Student: The target is a DUF4325 domain-containing protein from Flavobacterium.

Target sequence: MKTQTKILLSSIVSNTETNSEGVKLFCVITKAIRNEESILLEIDSNMTLSSSFLNSSLGEVIDNYNLGILKTYLKVQTTKTQFERINTYLNKYNNAYHS

Starting nanobody, numbered sequentially along the chain: QVQLVESGGGSVQAGGSLRLSCAASGSIEDMNFFGWFRQAPGKEREGVAALIRAVERTYYANSVKGRFTVSLDNAKNTVYLQMNSLKPEDTALYYCAAALFSGRRFNRVLKEAYWGQGTQVTVSA

Backbone model:
Amino acid sequence: MKTQTKILLSSIVSNTETNSEGVKLFCVITKAIRNEESILLEIDSNMTLSSSFLNSSLGEVIDNYNLGILKTYLKVQTTKTQFERINTYLNKYNNAYHS
Amino acid sequence: QVQLVESGGGSVQAGGSLRLSCAASGSIEDMNFFGWFRQAPGKEREGVAALIRAVERTYYANSVKGRFTVSLDNAKNTVYLQMNSLKPEDTALYYCAAALFSGRRFNRVLKEAYWGQGTQVTVSA
Repeated sequence: MKTQTKILLSSIVSNTETNSEGVKLFCVITKAIRNEESILLEIDSNMTLSSSFLNSSLGEVIDNYNLGILKTYLKVQTTKTQFERINTYLNKYNNAYHS
Repeated sequence: QVQLVESGGGSVQAGGSLRLSCAASGSIEDMNFFGWFRQAPGKEREGVAALIRAVERTYYANSVKGRFTVSLDNAKNTVYLQMNSLKPEDTALYYCAAALFSGRRFNRVLKEAYWGQGTQVTVSA
């Protein structure tokens, strides 16, 4: 049975620039996966997600699970532009490391 | 600041066993990657085994799968590598590593990683 919990990204991390802050989000997502709980992650429109942050958070989830599991347990609420940027990142990350 | 000290290396005949230890000290609360790498003479350093704390998963190189087991004792901040059914090709300098995250499960250069000095394992025919 999956439940959904709304979480503000700003309540998890102090910034969206560093690997260490990205690992904080990674840990929240993996706890949700282990508990079979879905997250609705709200990302403020003024937050800029660096490559370091994305690699150590969403990329790390893909590395330890897969893209399908990530999309199953993590939904993102943000602007259309930021949502599209995140999806582009996820597809590029997932495809670049198939060989 | 993280410091890693390996121990447990030595010489053993093929088919034997060794257990490596890596004692970690310092600020390891945020580290999610703990792993073992090895380097044989004339070869590049390669990943052997890794443990990702947050997801409670272990990963192994194909050449050691089924023979080696990595584990972590959180109370002692010590990562272990149990090596069974050792072969001469396992002869190498074994390094412990800790990092914030795995970055493609140790088949890439680890960023922001800390490394031990290494411990020698020699397996004779």

Tutor: Every structure and binding outcome here is a computed prediction, not an experimental measurement.

Student: Give me a call on the binder replacements Val55 to Ala, Phe101 to Lys and Ser102 to Arg: keep, cut, or indifferent?

Tutor: Cut; predicted binding worsens sharply against the starting design, our first reference. There, Val55 rests against target Phe26, Thr30, Asn64 and Tyr65, Phe101 covers target Asn19, Val23, Ser56 and Glu60, and Ser102 hydrogen-bonds to that glutamate. The variant cannot be placed reliably, so its contacts are unknown.

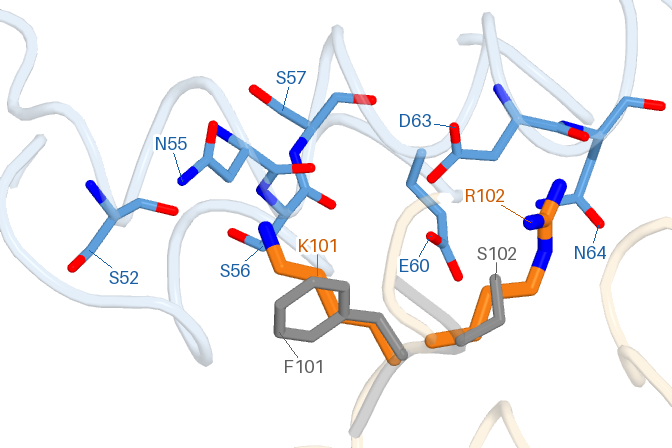
Phe101 to Lys and Ser102 to Arg overlaid on the reference pose near target Ser56 and Glu60, with old side chains gray, new ones orange and target residues blue. Throughout, dashed lines are the polar contacts of just the one model drawn; only those that persist from model to model count as bonds in the text.

Student: Characterise the binding outcome of Ala54 to Arg, Val55 to Tyr and Arg104 to Lys.

Tutor: Severely impaired binding is predicted, with no dependable pose. In the reference, Ala54 and Val55 both meet target Phe26, while Arg104 contacts target Asp63 and Tyr93. Two bulkier neighbours may crowd the binder's CDR2 loop against the target helix.

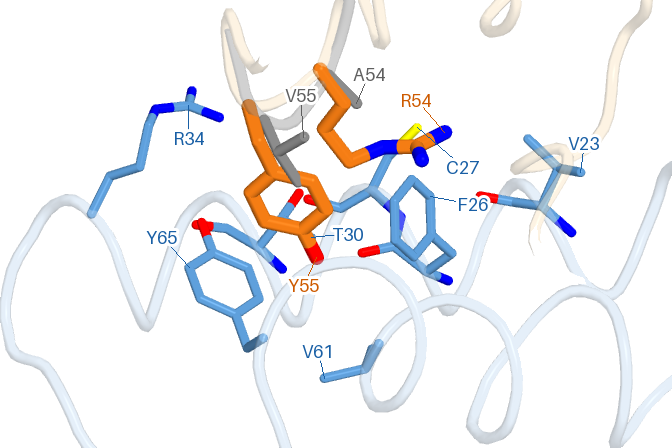
Val55 to Tyr and Ala54 to Arg overlaid on the reference pose near target Phe26, Thr30 and Tyr65.

Student: Imagine the reference with only Val55 to Ala and Arg57 to Lys. How would its affinity compare?

Tutor: Higher predicted affinity, making this the new reference. Ala55 keeps target Asn64 and Tyr65 but releases Phe26 and Thr30. Lys57 lies against the same retained pair, without arginine's backbone hydrogen bond to Asn64. Meanwhile, binder Ile52, Ala54 and Glu56 gain contact with target Phe26, Cys27 and Arg34, respectively. The slimmer side chains may let the whole loop settle better.

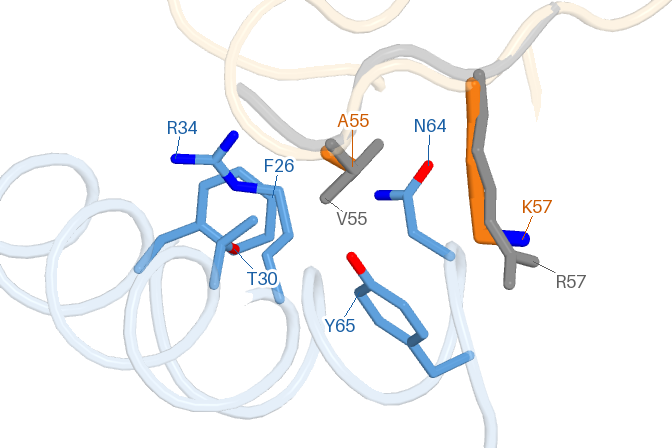
Val55 to Ala and Arg57 to Lys beside target Phe26, Asn64 and Tyr65.

Student: Where does the variant with binder Glu56 to Ser, Leu100 to Gly and Phe101 to Tyr land relative to the reference?

Tutor: Far below it in predicted binding, and its placement is uncertain. It gives up Glu56's salt bridge to target Arg34 and the leucine side chain that meets target Ser20. It also adds a hydroxyl to the ring lying on target Val23. Any of these could contribute.

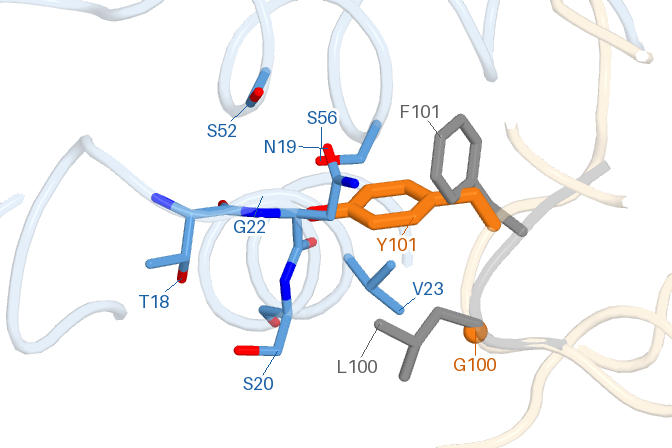
Phe101 to Tyr and Leu100 to Gly overlaid on the reference pose near target Asn19, Ser20 and Val23.

Student: Ala54 to Leu, Phe101 to Trp and Arg108 to Tyr: keep, cut, or indifferent?

Tutor: Indifferent; predicted binding is about flat, so the reference stays. Leu54 retains target Phe26 and Cys27 and adds backbone hydrogen bonds to Thr30 and Arg34. Trp101 trades target Val23 for Asn55 and hydrogen-bonds to Asn19, suggesting room for a larger aromatic ring. Neither residue at binder position 108 engages steadily. Elsewhere, gains and losses may cancel: binder Asn32 bonds to target Glu60, but binder Ile52 leaves target Phe26.

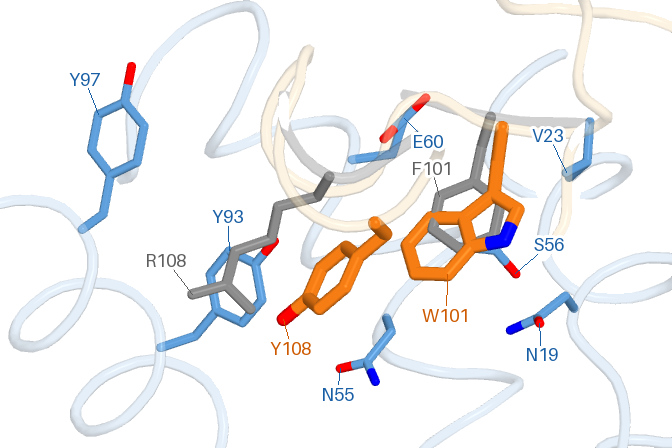
Phe101 to Trp and Arg108 to Tyr with target Asn19, Asn55 and Glu60.

Student: Characterise the outcome of Phe101 to Asn, Arg104 to Lys and Arg105 to Tyr.

Tutor: Greatly impaired binding is expected. Asn101 keeps target Ser56 and Glu60 but misses Asn19 and Val23. Lys104 keeps target Tyr97, losing Tyr93 and the backbone bond to Asp63. Tyr105 sits more fully against that aspartate than arginine does, apparently too little compensation.

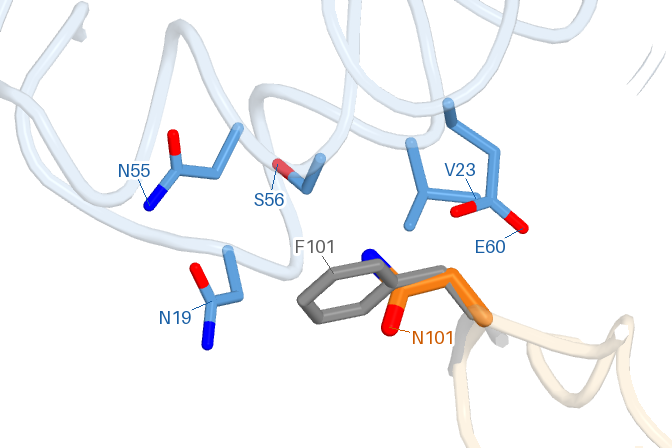
Phe101 to Asn among target Asn19, Val23, Ser56 and Glu60.

Student: Suppose the only differences are Ile52 to Glu, Tyr59 to Asn and Arg104 to Trp. How would affinity compare?

Tutor: Much lower computed affinity, with no trustworthy pose. In the reference, Ile52 touches target Phe26 and Asn64, Tyr59 hydrogen-bonds to that asparagine, and Arg104 lies along target Tyr93 and Tyr97. A charge beside the phenylalanine, a shorter reach from position 59 or a rigid ring at 104 could each hurt.

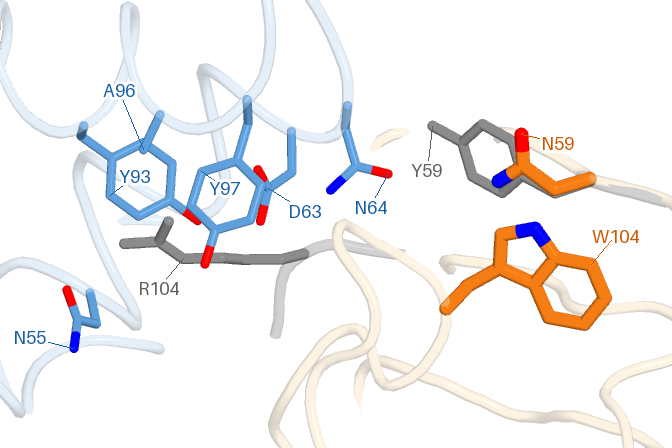
Arg104 to Trp and Tyr59 to Asn overlaid on the reference pose near target Asn64, Tyr93 and Tyr97.

Student: Where does the variant with Ala55 to Val, Lys57 to Arg and Phe101 to Ala land?

Tutor: Far below the reference in the predictions, and without a reliable placement. The first two replacements restore the original residues beside target Asn64 and Tyr65, so this is simply the starting design with Ala101. That points to the missing ring, which otherwise spans target Asn19, Val23, Ser56 and Glu60.

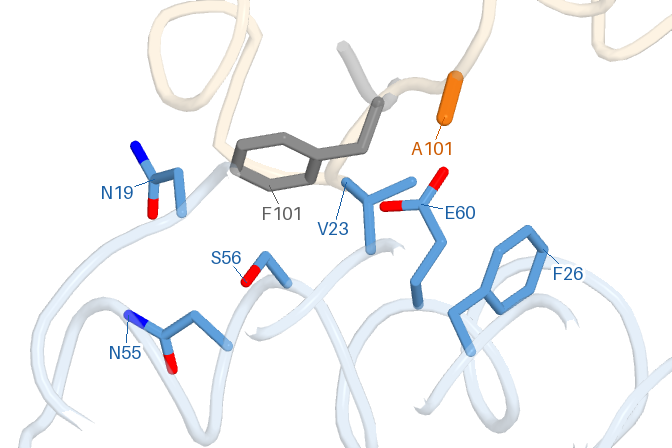
Phe101 to Ala with target Asn19, Val23, Ser56 and Glu60.

Student: What is your call on Asn32 to His, Tyr59 to Phe and Gly103 to Ala?

Tutor: Cut; modelled binding worsens greatly, and the pose is unresolved. Asn32 only grazes target Val23 and Cys27 in the reference. Phe59 lacks the hydroxyl for bonding to target Asn64, and a methyl at position 103 might disturb glycine's backbone bond to target Glu60. Their effects cannot be separated.

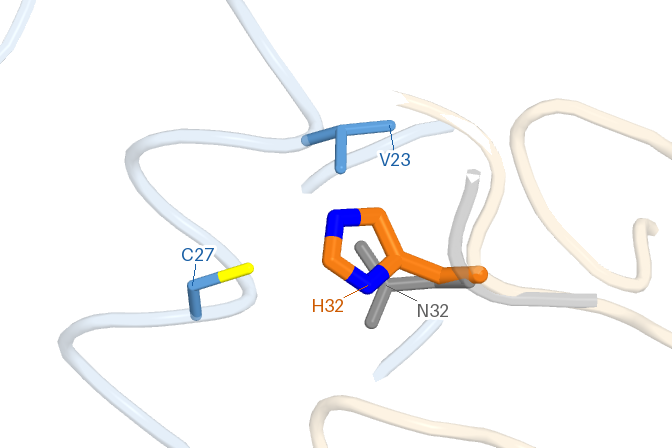
Asn32 to His beside target Val23 and Cys27.

Student: How would you characterise Ile52 to Tyr, Phe101 to Ser and Gly103 to Arg?

Tutor: Heavily impaired predicted binding, with no clear docking position. Serine removes the ring covering target Val23, while larger residues replace Ile52 at target Phe26 and Gly103 at target Glu60. The variant plausibly leaves a gap in one place and crowds two others.

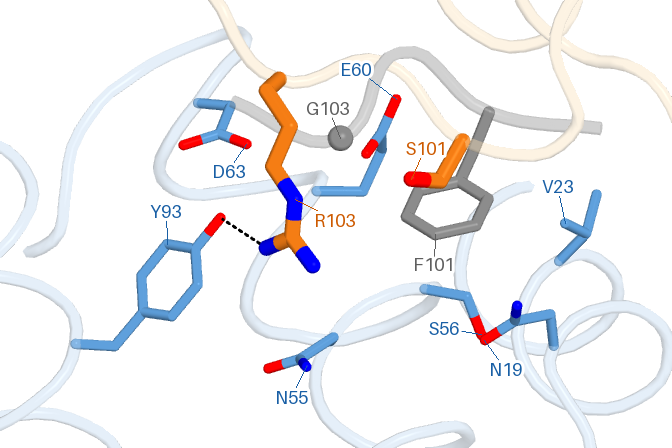
Phe101 to Ser and Gly103 to Arg near target Val23, Glu60 and Asp63.

Student: Imagine the binder with just Asp30 to Ser, Asn32 to Gln and Ala54 to Ser. How would affinity compare?

Tutor: Higher predicted affinity, and all three enter the reference. The longer Gln32 rests on target Val23, Phe26 and Cys27, a patch asparagine scarcely reaches. Ser54 preserves alanine's packing and adds a hydrogen bond to target Thr30, plus a backbone bond to Arg34. Both plausibly help, although binder Phe101 loses target Val23. Binder Ser30, like the aspartate, only brushes that valine.

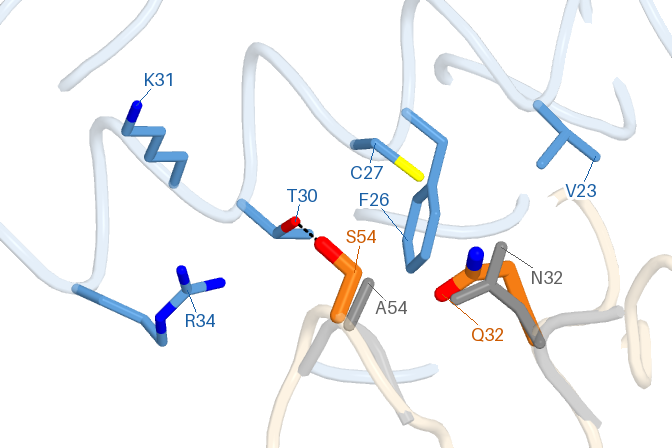
Ala54 to Ser and Asn32 to Gln along target Val23, Phe26, Cys27 and Thr30.

Student: Where does Tyr59 to Phe with Leu100 to Ile land?

Tutor: Far below the reference in computed binding. Without its hydroxyl, Phe59 loses the hydrogen bond to target Asn64 and hardly reaches it. Ile100, branching closer to the backbone, keeps target Asn19 and Val23 but loses Ser20. Even conservative replacements can remove specific contacts.

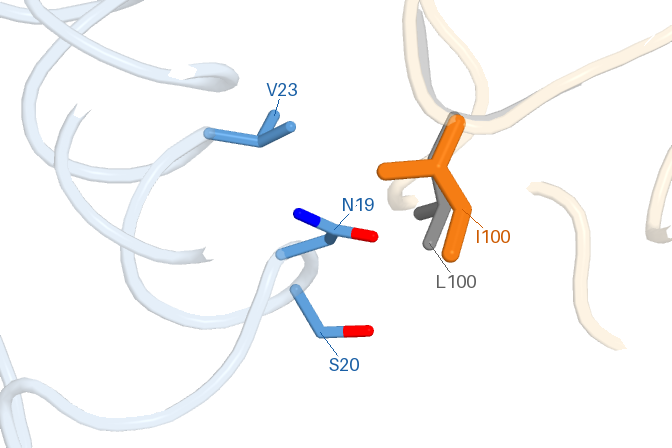
Leu100 to Ile beside target Asn19, Ser20 and Val23.

Student: Keep, cut, or indifferent for Ser54 to Gly and Leu100 to Met?

Tutor: Cut; predicted binding falls steeply. Gly54 makes backbone bonds to target Thr30 and Arg34, but loses serine's side-chain bond and its packing against Phe26 and Cys27. Met100 holds target Asn19 while losing Ser20 and Val23. Both positions seem to fit less snugly.

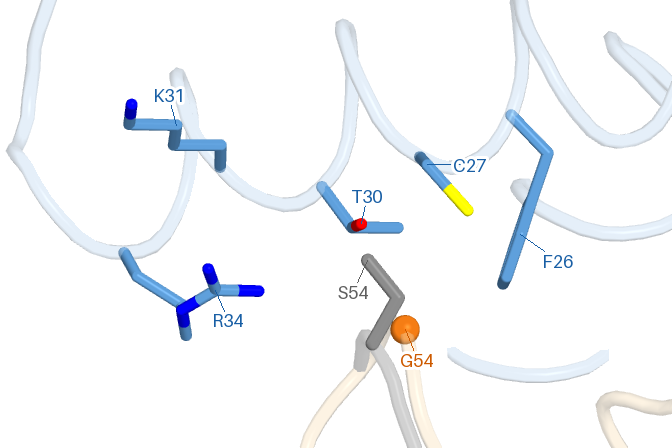
Ser54 to Gly near target Phe26, Cys27, Thr30 and Arg34.

Student: Characterise the outcome of Ser54 to Thr, Lys57 to Ser and Gly103 to Gln.

Tutor: Strongly impaired binding is predicted. Thr54 gains target Lys31 but loses Phe26 and the hydrogen bond to Thr30. Ser57 bonds to target Asn64 but lacks lysine's packing there and on Tyr65. Gln103 forfeits the backbone bond to target Glu60, perhaps because the loop needs glycine's flexibility.

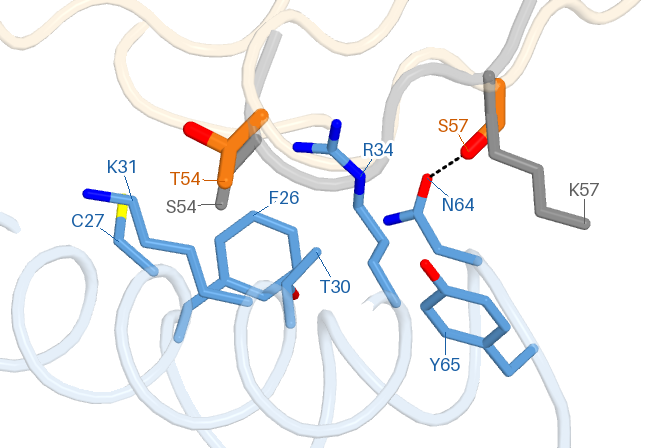
Ser54 to Thr and Lys57 to Ser with target Thr30, Lys31, Asn64 and Tyr65.

Student: Picture a version differing only by Ser102 to Arg, Phe106 to Trp and Glu112 to Asp. How would affinity compare?

Tutor: Higher modelled affinity, so this becomes the reference. Arg102 keeps the backbone bond to target Glu60, exchanging serine's side-chain bond there for packing against target Asp63 and a bond to its backbone. A positive charge should suit this acidic patch. Position 106 makes no lasting contact either way, and Asp112 drops a faint one with target Asn19, which binder Arg108 now hydrogen-bonds. Binder Phe101 regains target Val23, while Ser54 and Ala55 release target Phe26 and Asn64, respectively. No single replacement can take the credit.

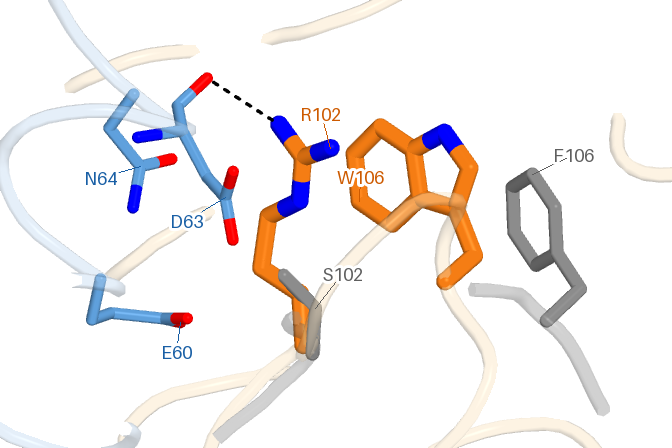
Ser102 to Arg and Phe106 to Trp with target Glu60, Asp63 and Asn64.

Student: Where does the variant with Ser54 to Gly, Leu100 to Ile and Arg104 to Ser land?

Tutor: Far below the reference in predicted binding, with its pose in doubt. Arg104 lies against target Tyr93 and Tyr97 and bonds to the backbones of Tyr93 and Ala96, probably beyond serine's reach. Losing the hydroxyl at target Thr30 and reshaping the side chain at target Val23 may add to the cost.

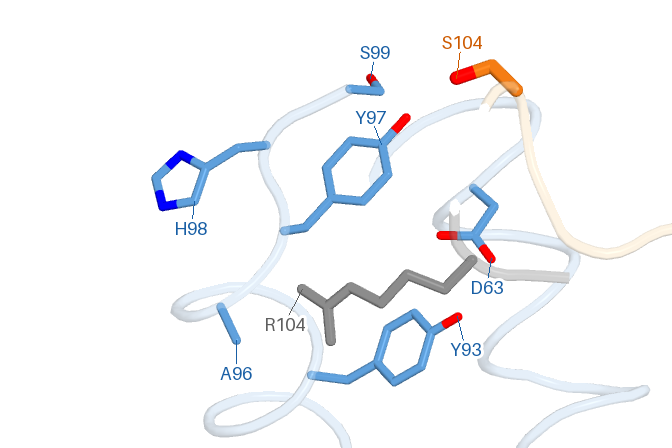
Arg104 to Ser overlaid on the reference pose near target Asp63, Tyr93, Ala96 and Tyr97.

Student: Give me a call on Phe33 to Tyr, Ser54 to Ala and Lys57 to Arg.

Tutor: Cut; expected binding is much worse. Ala54 still touches target Cys27 but loses the hydrogen bonds to Thr30 and Arg34. Arg57 reproduces lysine's contacts, and neither residue at binder position 33 engages steadily. The lost bonds are the visible suspect, though they may not explain so large a drop.

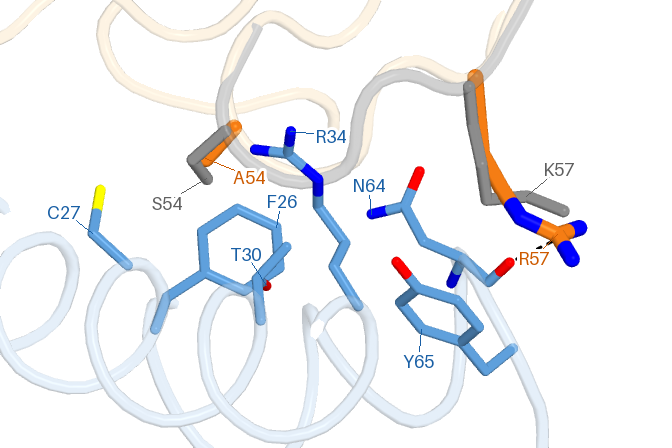
Ser54 to Ala and Lys57 to Arg near target Cys27, Thr30, Arg34 and Asn64.

Student: Characterise Ser54 to Ala and Lys57 to Arg together with Phe101 to Ala.

Tutor: Severely impaired binding, by prediction. Ala54 loses its bonds to target Thr30, Arg57 again matches lysine, and Ala101 retains only target Glu60. Binder Arg104 and Arg108 also lose their bonds to target Asp63 and Asn19, suggesting a wider loosening of the CDR3 loop.

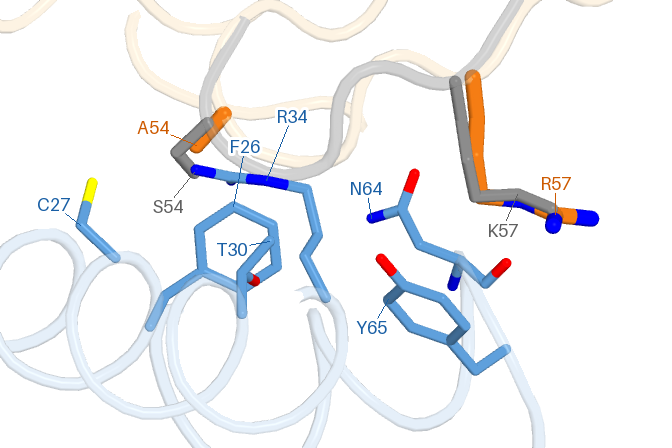
Ser54 to Ala and Lys57 to Arg with target Phe26, Thr30, Asn64 and Tyr65.

Student: With only Phe101 to Ala and Arg102 to Ser, how would affinity compare?

Tutor: Far lower predicted affinity. Ala101 merely skims target Glu60, and Ser102 bonds to that glutamate but leaves Asp63. Binder Gln32 loses target Cys27, and the same Arg104 and Arg108 bonds disappear. Since earlier references accommodate Ser102, the missing ring is the likelier main cause.

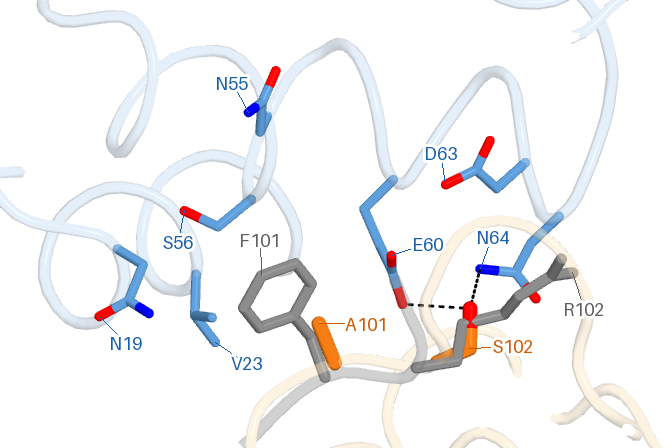
Arg102 to Ser and Phe101 to Ala near target Asn19, Val23, Glu60 and Asp63.

Student: Which design is best overall?

Tutor: The one carrying Asp30 to Ser, Asn32 to Gln, Ala54 to Ser, Val55 to Ala, Arg57 to Lys, Ser102 to Arg, Phe106 to Trp and Glu112 to Asp. It is predicted to bind far better than the start, with a confidently modelled interface.

Its sequence: QVQLVESGGGSVQAGGSLRLSCAASGSIESMQFFGWFRQAPGKEREGVAALIRSAEKTYYANSVKGRFTVSLDNAKNTVYLQMNSLKPEDTALYYCAAALFRGRRWNRVLKDAYWGQGTQVTVSA

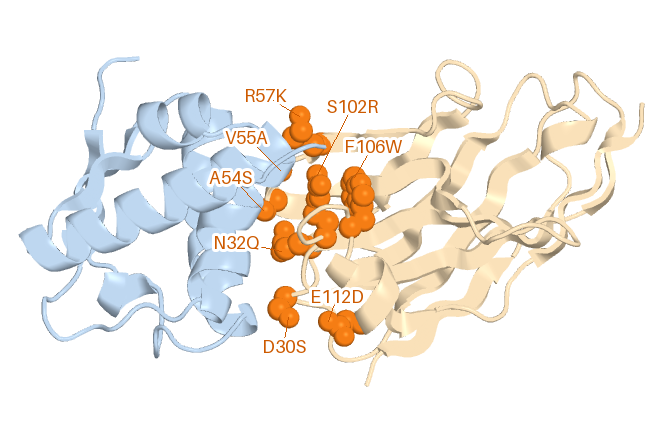
The whole final complex, with the target pale blue, the binder pale orange and side chains that differ from the start as orange spheres.

Student: What does this target want from a binder?

Tutor: In CDR3, the predictions favor Leu100 and an aromatic ring at 101 over target Asn19 and Val23, preferably phenylalanine, though tryptophan is tolerated in one combination. They favor Arg102 and Gly103 against the target's acidic Glu60 and Asp63, and a long Arg104 reaching target Tyr93 and Tyr97.

In the other loops, they favor Gln32 and hydrophobic Ile52 at target Phe26, a small hydrogen-bonding Ser54 at target Thr30, and acidic Glu56 opposite target Arg34. Compact Ala55, Lys57 and hydroxyl-bearing Tyr59 serve the patch around target Asn64 and Tyr65.

They disfavor variants that remove the ring at 101, enlarge Gly103, or replace Tyr59, Leu100 or Arg104. Because the replacements come in groups, these preferences are inferences, with the ring at 101 the best supported.